Mutations in a nanobody directed at a PC4 C-terminal domain-containing protein

The target was the transcriptional coactivator p15 (PC4) C-terminal domain-containing protein from Roseobacteraceae.

Target sequence: MIDLTKNRREVIRVRQREFNGQRIVDVRLFFPGADGEMCPSRKGLSVPLDRATDLADAIRAVTAQENVDDD

Starting nanobody, numbered sequentially along the chain: QVQLVETGGGLVQAGGSLRLSCAASGNLSSFNLLGWYRQAPGKQRELVAAISSDDMTNYADSVQGRFTISRDNAKNAVYLQMNSLTPEDTAVYFCNAFRNEDGNPASDIDYWGQGTQVTVSS

In silico complex, binder last:
């Protein structure tokens, strides 16, 4: 698993998991709990493992854009 | 500036219950994390209960099953229901609110209340 710092308290955690026999990549906001525990929030998404590279490519593509997208 | 004011502390017999309230002067729904901390004499302040902006909760092992954190965004209040109290729960209890604006690391800010004393007698 890989943690990306979001702020002083929270991290974005990227990890491979298995759910109902299916391999997924989970990208989720984690917050600090008591006793040194990092806890999952409800903010995040899971993608099937075979779509995870497509998501990474999309992120790279929008990062290279000159203009922002409309709401 | 957001102000947090704790109320509901006091003296209670072991086995009793108390409900702490934390009133915020600002919009509670804007905070990433809300929590209750406690500090007993001679000890470090410790996190007792936390609630995320999407209502995920976590508790210290010492209070799990006895304490419940909740919030009411319409009343701008955070609560701590404390049941089955023991003398080891005696402490000053503090409300904390943490906010960060997405995409702006410089926006990290904590707000703390002044604390409310909880004393549990045997």
């Amino acid at each position: 698993m890989i943690d990306l710092t979001k702020n002083r308290r929270e991290v974005i955690r990227v990890r491979q998991r298995e759910f109902n026999g299916q391999r997924i990549v989970d990208v989720r906001l984690f917050f600090p709990g008591a006793d040194g525990e990092m806890c999952p929030s409800r903010k995040g998404l899971s993608v099937p493992l075979d779509r995870a590279t497509d998501l990474a490519d999309a992120i790279r593509a929008v990062t290279a854009q000159e203009n922002v997208d409309d709401d | 500036q957001v102000q947090l004011v704790e109320t509901g502390g006091g003296l209670v017999q072991a086995g009793g219950s108390l409900r702490l309230s934390c009133a915020a002067s600002g919009n509670l729904s804007s905070f990433n994390l809300l929590g209750w901390y406690r500090q007993a004499p001679g000890k470090q302040r410790e996190l007792v209960a936390a609630i995320s902006s999407d209502d995920m909760t976590n508790y210290a092992d010492s209070v799990q099953g006895r304490f419940t954190i909740s919030r009411d965004n319409a009343k701008n209040a955070v609560y701590l229901q404390m049941n089955s109290l023991t003398p080891e729960d005696t402490a000053v209890y503090f409300c904390n609110a943490f906010r960060n604006e997405d995409g702006n690391p410089a926006s990290d800010i904590d707000y703390w209340g002044q604390g409310t004393q909880v004393t549990v007698s045997s």

All structures and binding outcomes described here were computed, and no experimental measurement stands behind them.

The first candidate carried the nanobody mutations Ser52→Ile, Asn58→Leu and Phe98→Trp, after which predicted binding was much weaker. Originally, Ser52 lay against target Phe31, Asn58 hydrogen-bonded to the backbone of target Ala34, and Phe98 rested on target Asn7 and Arg9. A leucine side chain cannot form that hydrogen bond, but the candidate could not be placed reliably on the target, so the cause remained uncertain.

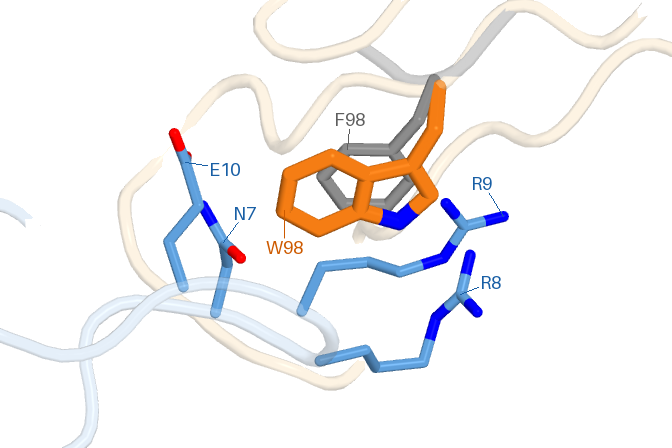
Phe98→Trp overlaid on the earlier pose, with the old side chain gray, the new one orange, and target Asn7, Arg8, Arg9 and Glu10 blue. Dashes in these pictures mark polar contacts in a single prediction; a bond that most other predictions lack is treated as absent in the text.

Ser52→Trp, Asp102→Gln and Ile109→Trp, also made on the starting design, were predicted to destabilize the complex greatly. No dependable binding geometry emerged. Glutamine removed the charge with which Asp102 had paired with target Lys6, and tryptophan may have been too large for the space beside target Phe31. Ile109 had only grazed target Arg8.

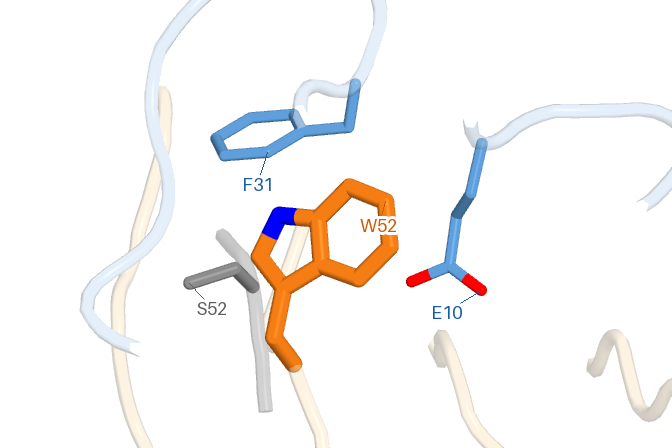
Ser52→Trp beside target Glu10 and Phe31.

Under Leu33→Phe, Ala50→Phe and Asn96→Asp, modelled binding was essentially unaffected, and the starting design was retained. Phe33 traded contact with target Pro32 for Glu10, Phe50 settled against target Phe31 and Gly33, and Asp96 turned a hydrogen bond with target Arg9 into a salt bridge. The gains may have been offset nearby, where Leu47, Ser52 and Asn58 lost their packing against target Gly33, Phe31 and Cys39, respectively.

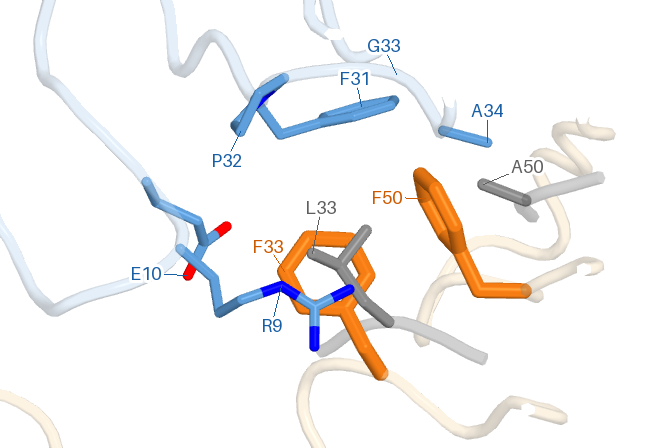
Leu33→Phe and Ala50→Phe with target Arg9, Glu10 and Phe31 through Ala34.

After Asp54→Phe, Phe98→Trp and Asp110→Ser, computed binding was much weaker. Asp54 had hydrogen-bonded to the backbone of target Arg42 and Lys43, and Asp110 had formed salt bridges with target Arg8 and Arg9. Removing both carboxylates from this basic surface was a plausible cause, although there was no trustworthy model of the new contacts.

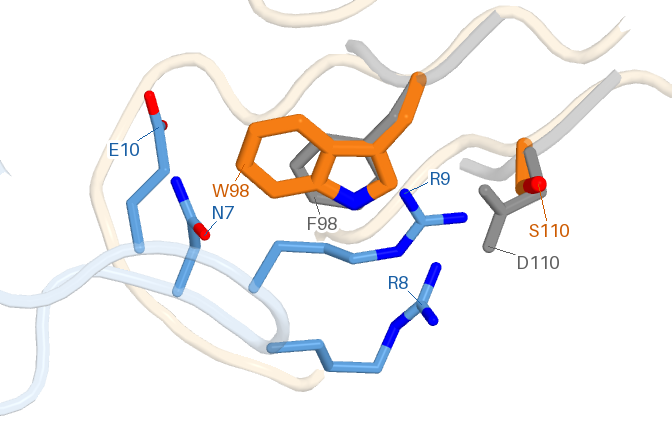
Phe98→Trp and Asp110→Ser overlaid on the earlier pose, near target Asn7 through Glu10.

Leu33→Tyr, Asn100→His and Asp110→Glu were predicted to destabilize the complex. Tyr33 gained a hydrogen bond to target Glu10 but gave up packing against target Arg9 and Pro32. His100 touched target Asn7 without the former hydrogen bond. Glu110 paired with target Arg9 but no longer with Arg8, suggesting that side-chain length mattered here as well as charge.

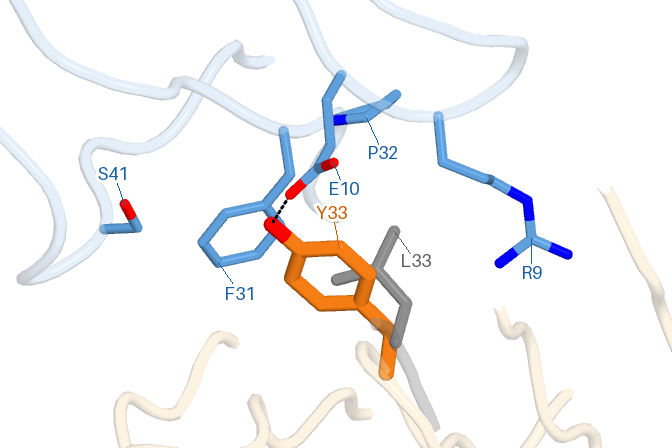
Leu33→Tyr among target Arg9, Glu10, Phe31, Pro32 and Ser41.

Under Ser30→Ile, Asn58→Ser and Asn100→Ser, predicted binding was much better, and this candidate became the best design so far. Ser58 kept the hydrogen bond to the target Ala34 backbone and the contact with Gly33, while leaving target Cys39. Ser100 stayed against target Asn7 without a hydrogen bond, and Ile30, like Ser30, made no lasting contact. A smaller polar residue may fit more easily against the target backbone, but these contacts did not explain so large a gain, and no single mutation could be credited.

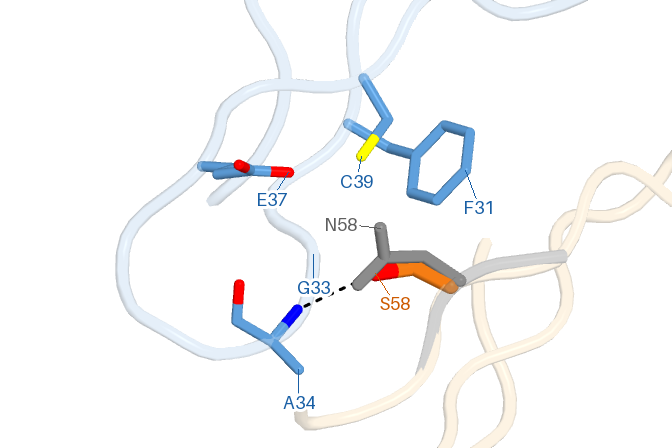
Asn58→Ser near target Gly33, Ala34 and Cys39.

After Leu33→Ile, Ser53→Ala and Ser100→Asn were introduced into that design, expected binding was weaker. Ile33 added contact with target Arg9, and Asn100 recovered its hydrogen bond to target Asn7. Alanine, lacking a hydroxyl, lost the hydrogen bond from position 53 to target Lys43, which may have contributed to the decline.

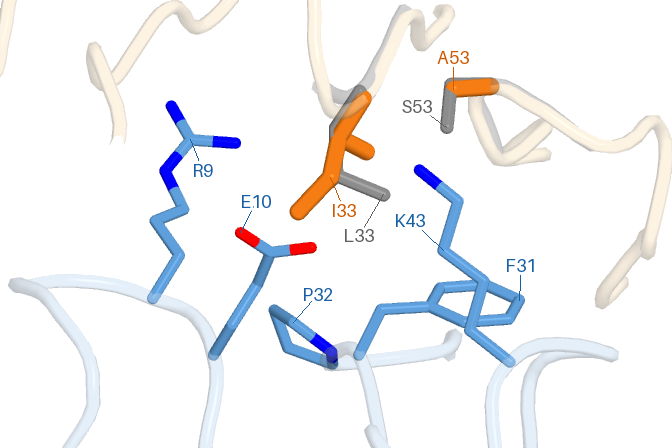
Leu33→Ile and Ser53→Ala with target Arg9, Phe31, Pro32 and Lys43.

Combining Leu33→Ile and Ser100→Asn with Met56→Ser greatly destabilized the modelled complex. Met56 had spanned target Phe31, Ser41 and Arg42, whereas serine reached only Phe31, and Ser58 also slipped off target Gly33. Added contacts from Ile33, Asn100 and Asp108 to the target loop from Asn7 to Glu10 did not compensate. Since the preceding candidate shared the other two mutations and suffered less, the long methionine side chain appeared to matter more than the Ser53 hydroxyl.

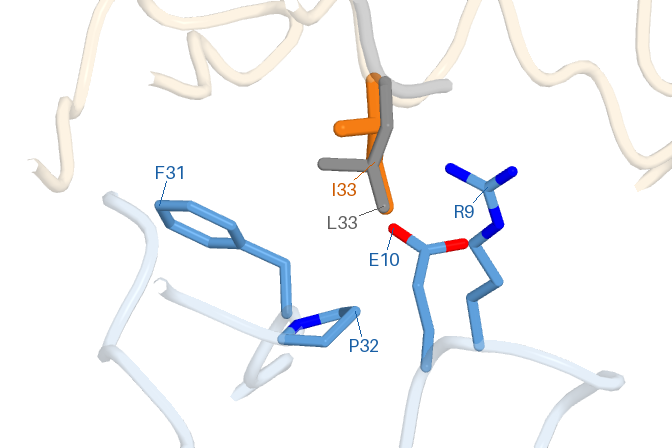
Leu33→Ile beside target Arg9, Glu10, Phe31 and Pro32.

Under nanobody mutations Phe31→Ile, Ser100→Asn and Ile109→Val, computed binding was worse. Position 31 made no persistent target contact in either form, and position 109 remained at the fringe of target Arg8. Asn100 again hydrogen-bonded to target Asn7, while Asn32 lost its packing against target Glu10. The contacts gave no clear explanation, although a return to Asn100 had now accompanied three declines.

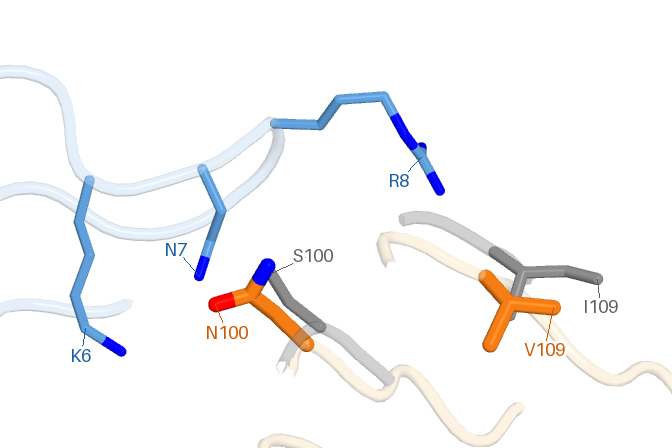
Ser100→Asn and Ile109→Val near target Lys6, Asn7 and Arg8.

After Met56→Lys, Asn96→Lys and Asp108→Asn, predicted binding was much weaker. The lysines replaced residues that had contacted target Arg42 and Arg9, respectively, and Asn108 removed a negative charge beside target Arg8. Electrostatic repulsion was a reasonable inference, though no convincing complex was obtained in which to examine it.

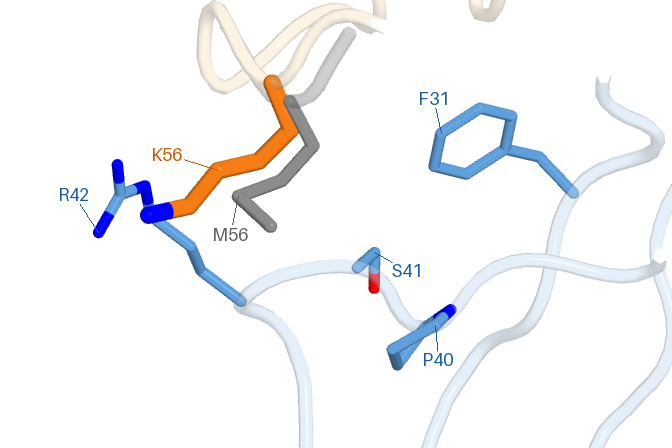
Met56→Lys overlaid on the earlier pose, near target Phe31, Ser41 and Arg42.

Leu33→Phe, Ser52→Leu and Ile109→Tyr were expected to destabilize the complex severely. Leu52 still met target Phe31, and Tyr109 only brushed target Arg8. However, Phe33 left target Phe31 and Pro32 for Arg9, Met56 lost target Phe31, and framework Tyr37 lost its hydrogen bond to target Arg9. The larger residues may have disturbed the fit around the target's aromatic ring, even though Ser58 now reached it.

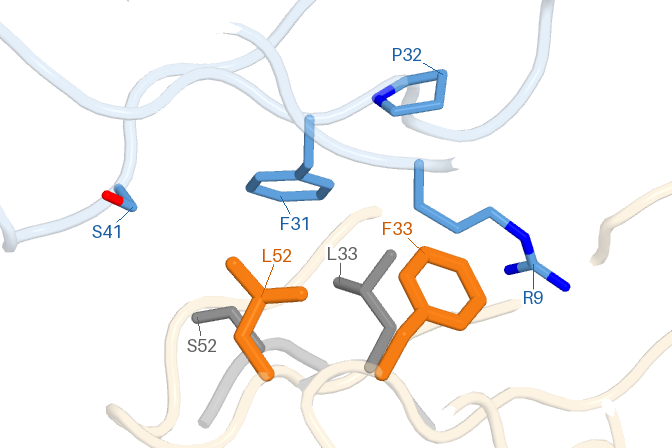
Leu33→Phe and Ser52→Leu among target Arg9, Phe31, Pro32 and Ser41.

Under Leu33→Ile, Ser58→Tyr and Asp108→Trp, modelled binding was much worse, with no reliable placement of the nanobody. Ser58 and Asp108 had hydrogen-bonded to the target backbone at Ala34 and Arg8, respectively. Such close approaches to the main chain probably left little room for aromatic rings.

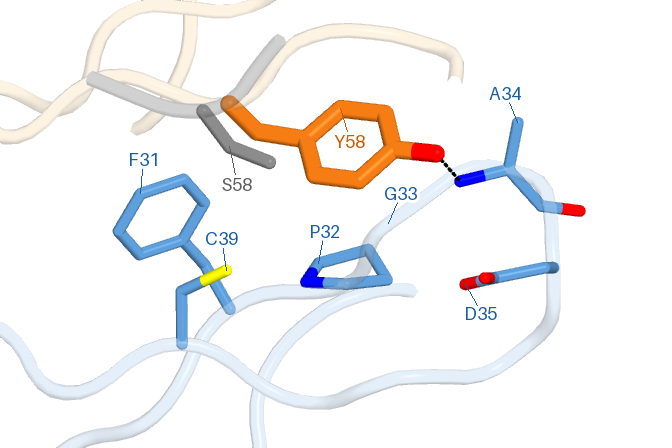
Ser58→Tyr beside target Phe31 through Asp35 and Cys39.

After Met56→Ser, Arg99→Leu and Ile109→Val, computed binding was much weaker. Position 99 had no regular target contact, and position 109 remained marginal. As before, Ser56 fell short of target Ser41 and Arg42, and Ser58 lost target Gly33. Asn32 also ceased packing against target Glu10. The recurrence supported a role for Met56 without isolating it.

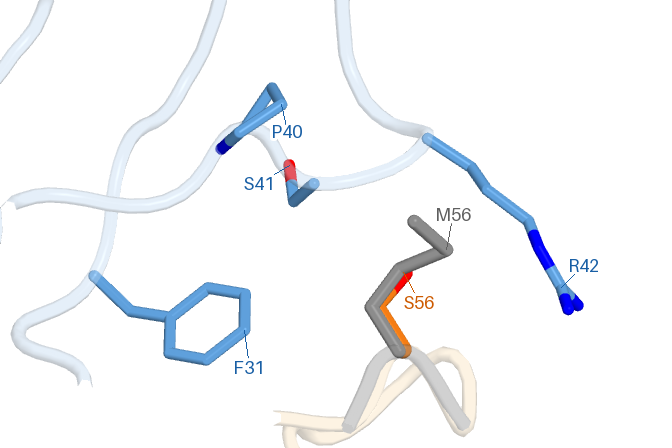
Met56→Ser with target Phe31, Pro40, Ser41 and Arg42.

Asn32→Tyr, Asp54→Trp and Asp108→Gln were predicted to destabilize the complex greatly. The original residues had all formed hydrogen bonds: Asn32 to target Glu10, Asp54 to target Arg42 and Lys43, and Asp108 to target Arg8. Longer, uncharged replacements may have spoiled both geometry and charge complementarity, but their contacts could not be established.

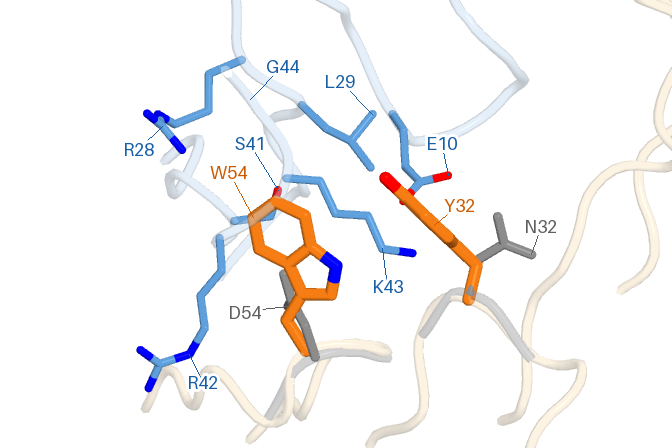
Asn32→Tyr and Asp54→Trp overlaid on the earlier pose, near target Glu10, Arg42 and Lys43.

Under Ser52→Phe, Tyr59→Leu and Asn96→Gln, predicted binding was better, and this candidate became the best design so far. Whereas Ser52 had touched only target Phe31, Phe52 lay against target Glu10, Leu29, Phe31 and Ser41, and Asp54 also gained contact with Ser41. Leu59 remained peripheral, Gln96 lost the hydrogen bond to target Arg9, and Asn32 lost its packing against target Glu10. The flat phenyl ring plausibly outweighed these losses by filling a partly hydrophobic space. Isoleucine, leucine and tryptophan at position 52 had all appeared in much poorer candidates, so shape may have mattered, although each came with other mutations.

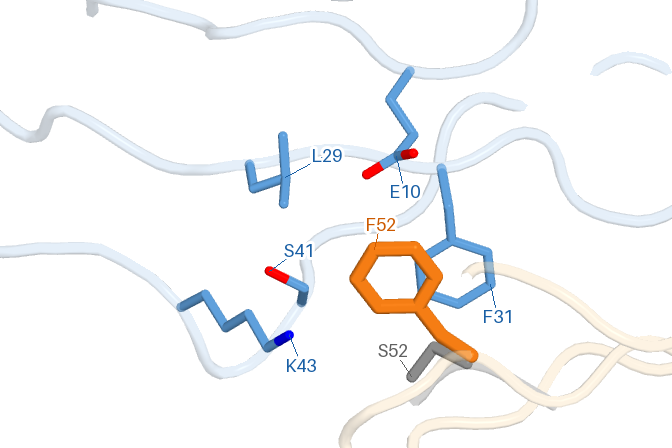
Ser52→Phe among target Glu10, Leu29, Phe31, Ser41 and Lys43.

After Asp54→Asn, Leu59→Tyr and Ser100→Asp were made in this new design, expected binding was much weaker, and no credible bound arrangement was found. Asp54 had lain against target Ser41 and Arg42 and hydrogen-bonded to the Arg42 backbone. Asparagine has nearly the same shape, which hinted that the negative charge mattered. Effects from Asp100, at the position facing target Asn7, or from the restored Tyr59 could not be excluded.

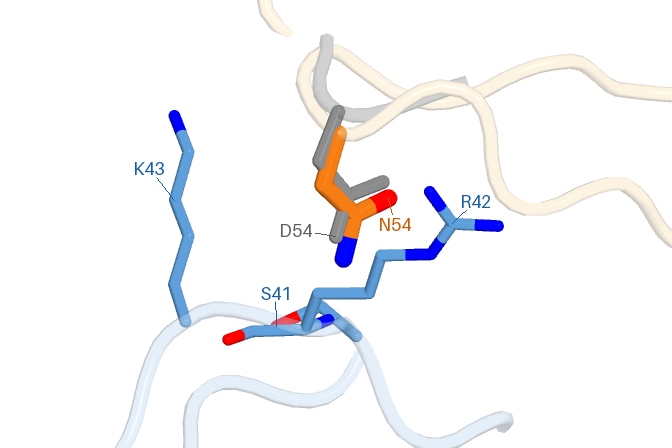
Asp54→Asn overlaid on the earlier pose, near target Ser41, Arg42 and Lys43.

Ser53→Arg, Thr57→Lys and Leu59→Met greatly destabilized the modelled complex. Arg53 leaned on target Lys43 without the hydrogen bond that serine had made, and Asp54 lost contact with target Ser41. Positions 57 and 59 still scarcely reached the target. Added positive charge near target Arg42 and Lys43 was probably unfavorable.

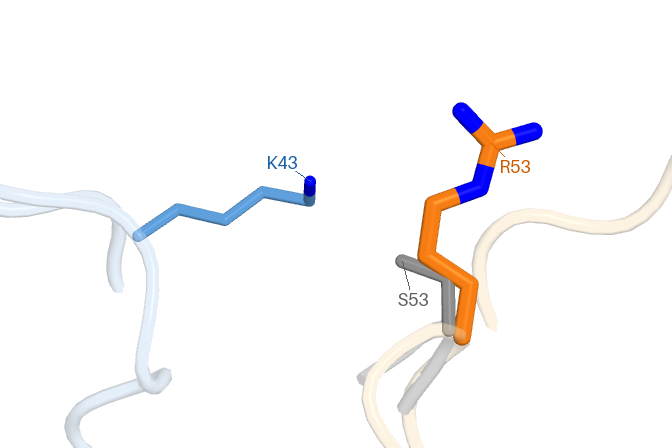
Ser53→Arg beside target Lys43.

The best design overall carried Ser30→Ile, Ser52→Phe, Asn58→Ser, Tyr59→Leu, Asn96→Gln and Asn100→Ser. It was predicted to bind much better than the starting nanobody, with moderate confidence in the modelled interface.

Final sequence: QVQLVETGGGLVQAGGSLRLSCAASGNLSIFNLLGWYRQAPGKQRELVAAIFSDDMTSLADSVQGRFTISRDNAKNAVYLQMNSLTPEDTAVYFCQAFRSEDGNPASDIDYWGQGTQVTVSS

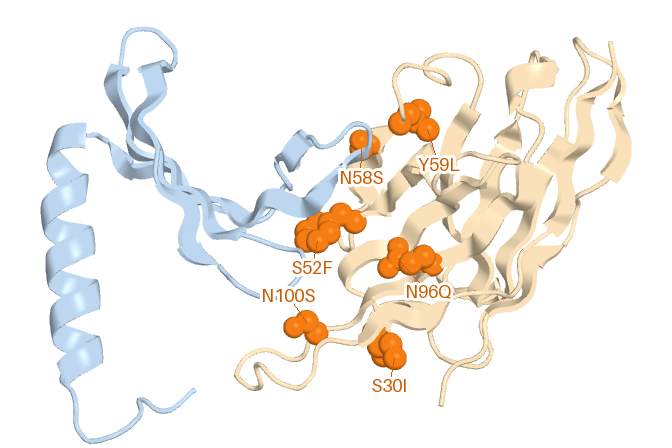
The final complex, with the target pale blue, the nanobody pale orange, and side chains that differ from the start as orange spheres.

Taken together, the predictions favored a binder that surrounded target Phe31 with well-fitted hydrophobic side chains: leucine at 33, phenylalanine at 52 and a long methionine at 56, with framework Leu47 against nearby target Gly33 and Ala34. Around this patch they favored small polar residues, with serines at 53, 58 and 100 facing target Lys43, Ala34 and Asn7, respectively, and Asn32 bonding to target Glu10. The target's basic loops were best matched by aspartates, at 54 for Arg42, 102 for Lys6, 108 for Arg8 and 110 for Arg8 and Arg9, supported by nanobody Tyr37 and Phe98 at target Arg9.

The predictions disfavored candidates that removed those aspartates, added positive charge near the basic loops, shortened Met56, or placed bulky residues at 54, 58 or 108 or tryptophan at 52 or 98. Because every candidate combined three mutations, these preferences for individual positions remained inferences.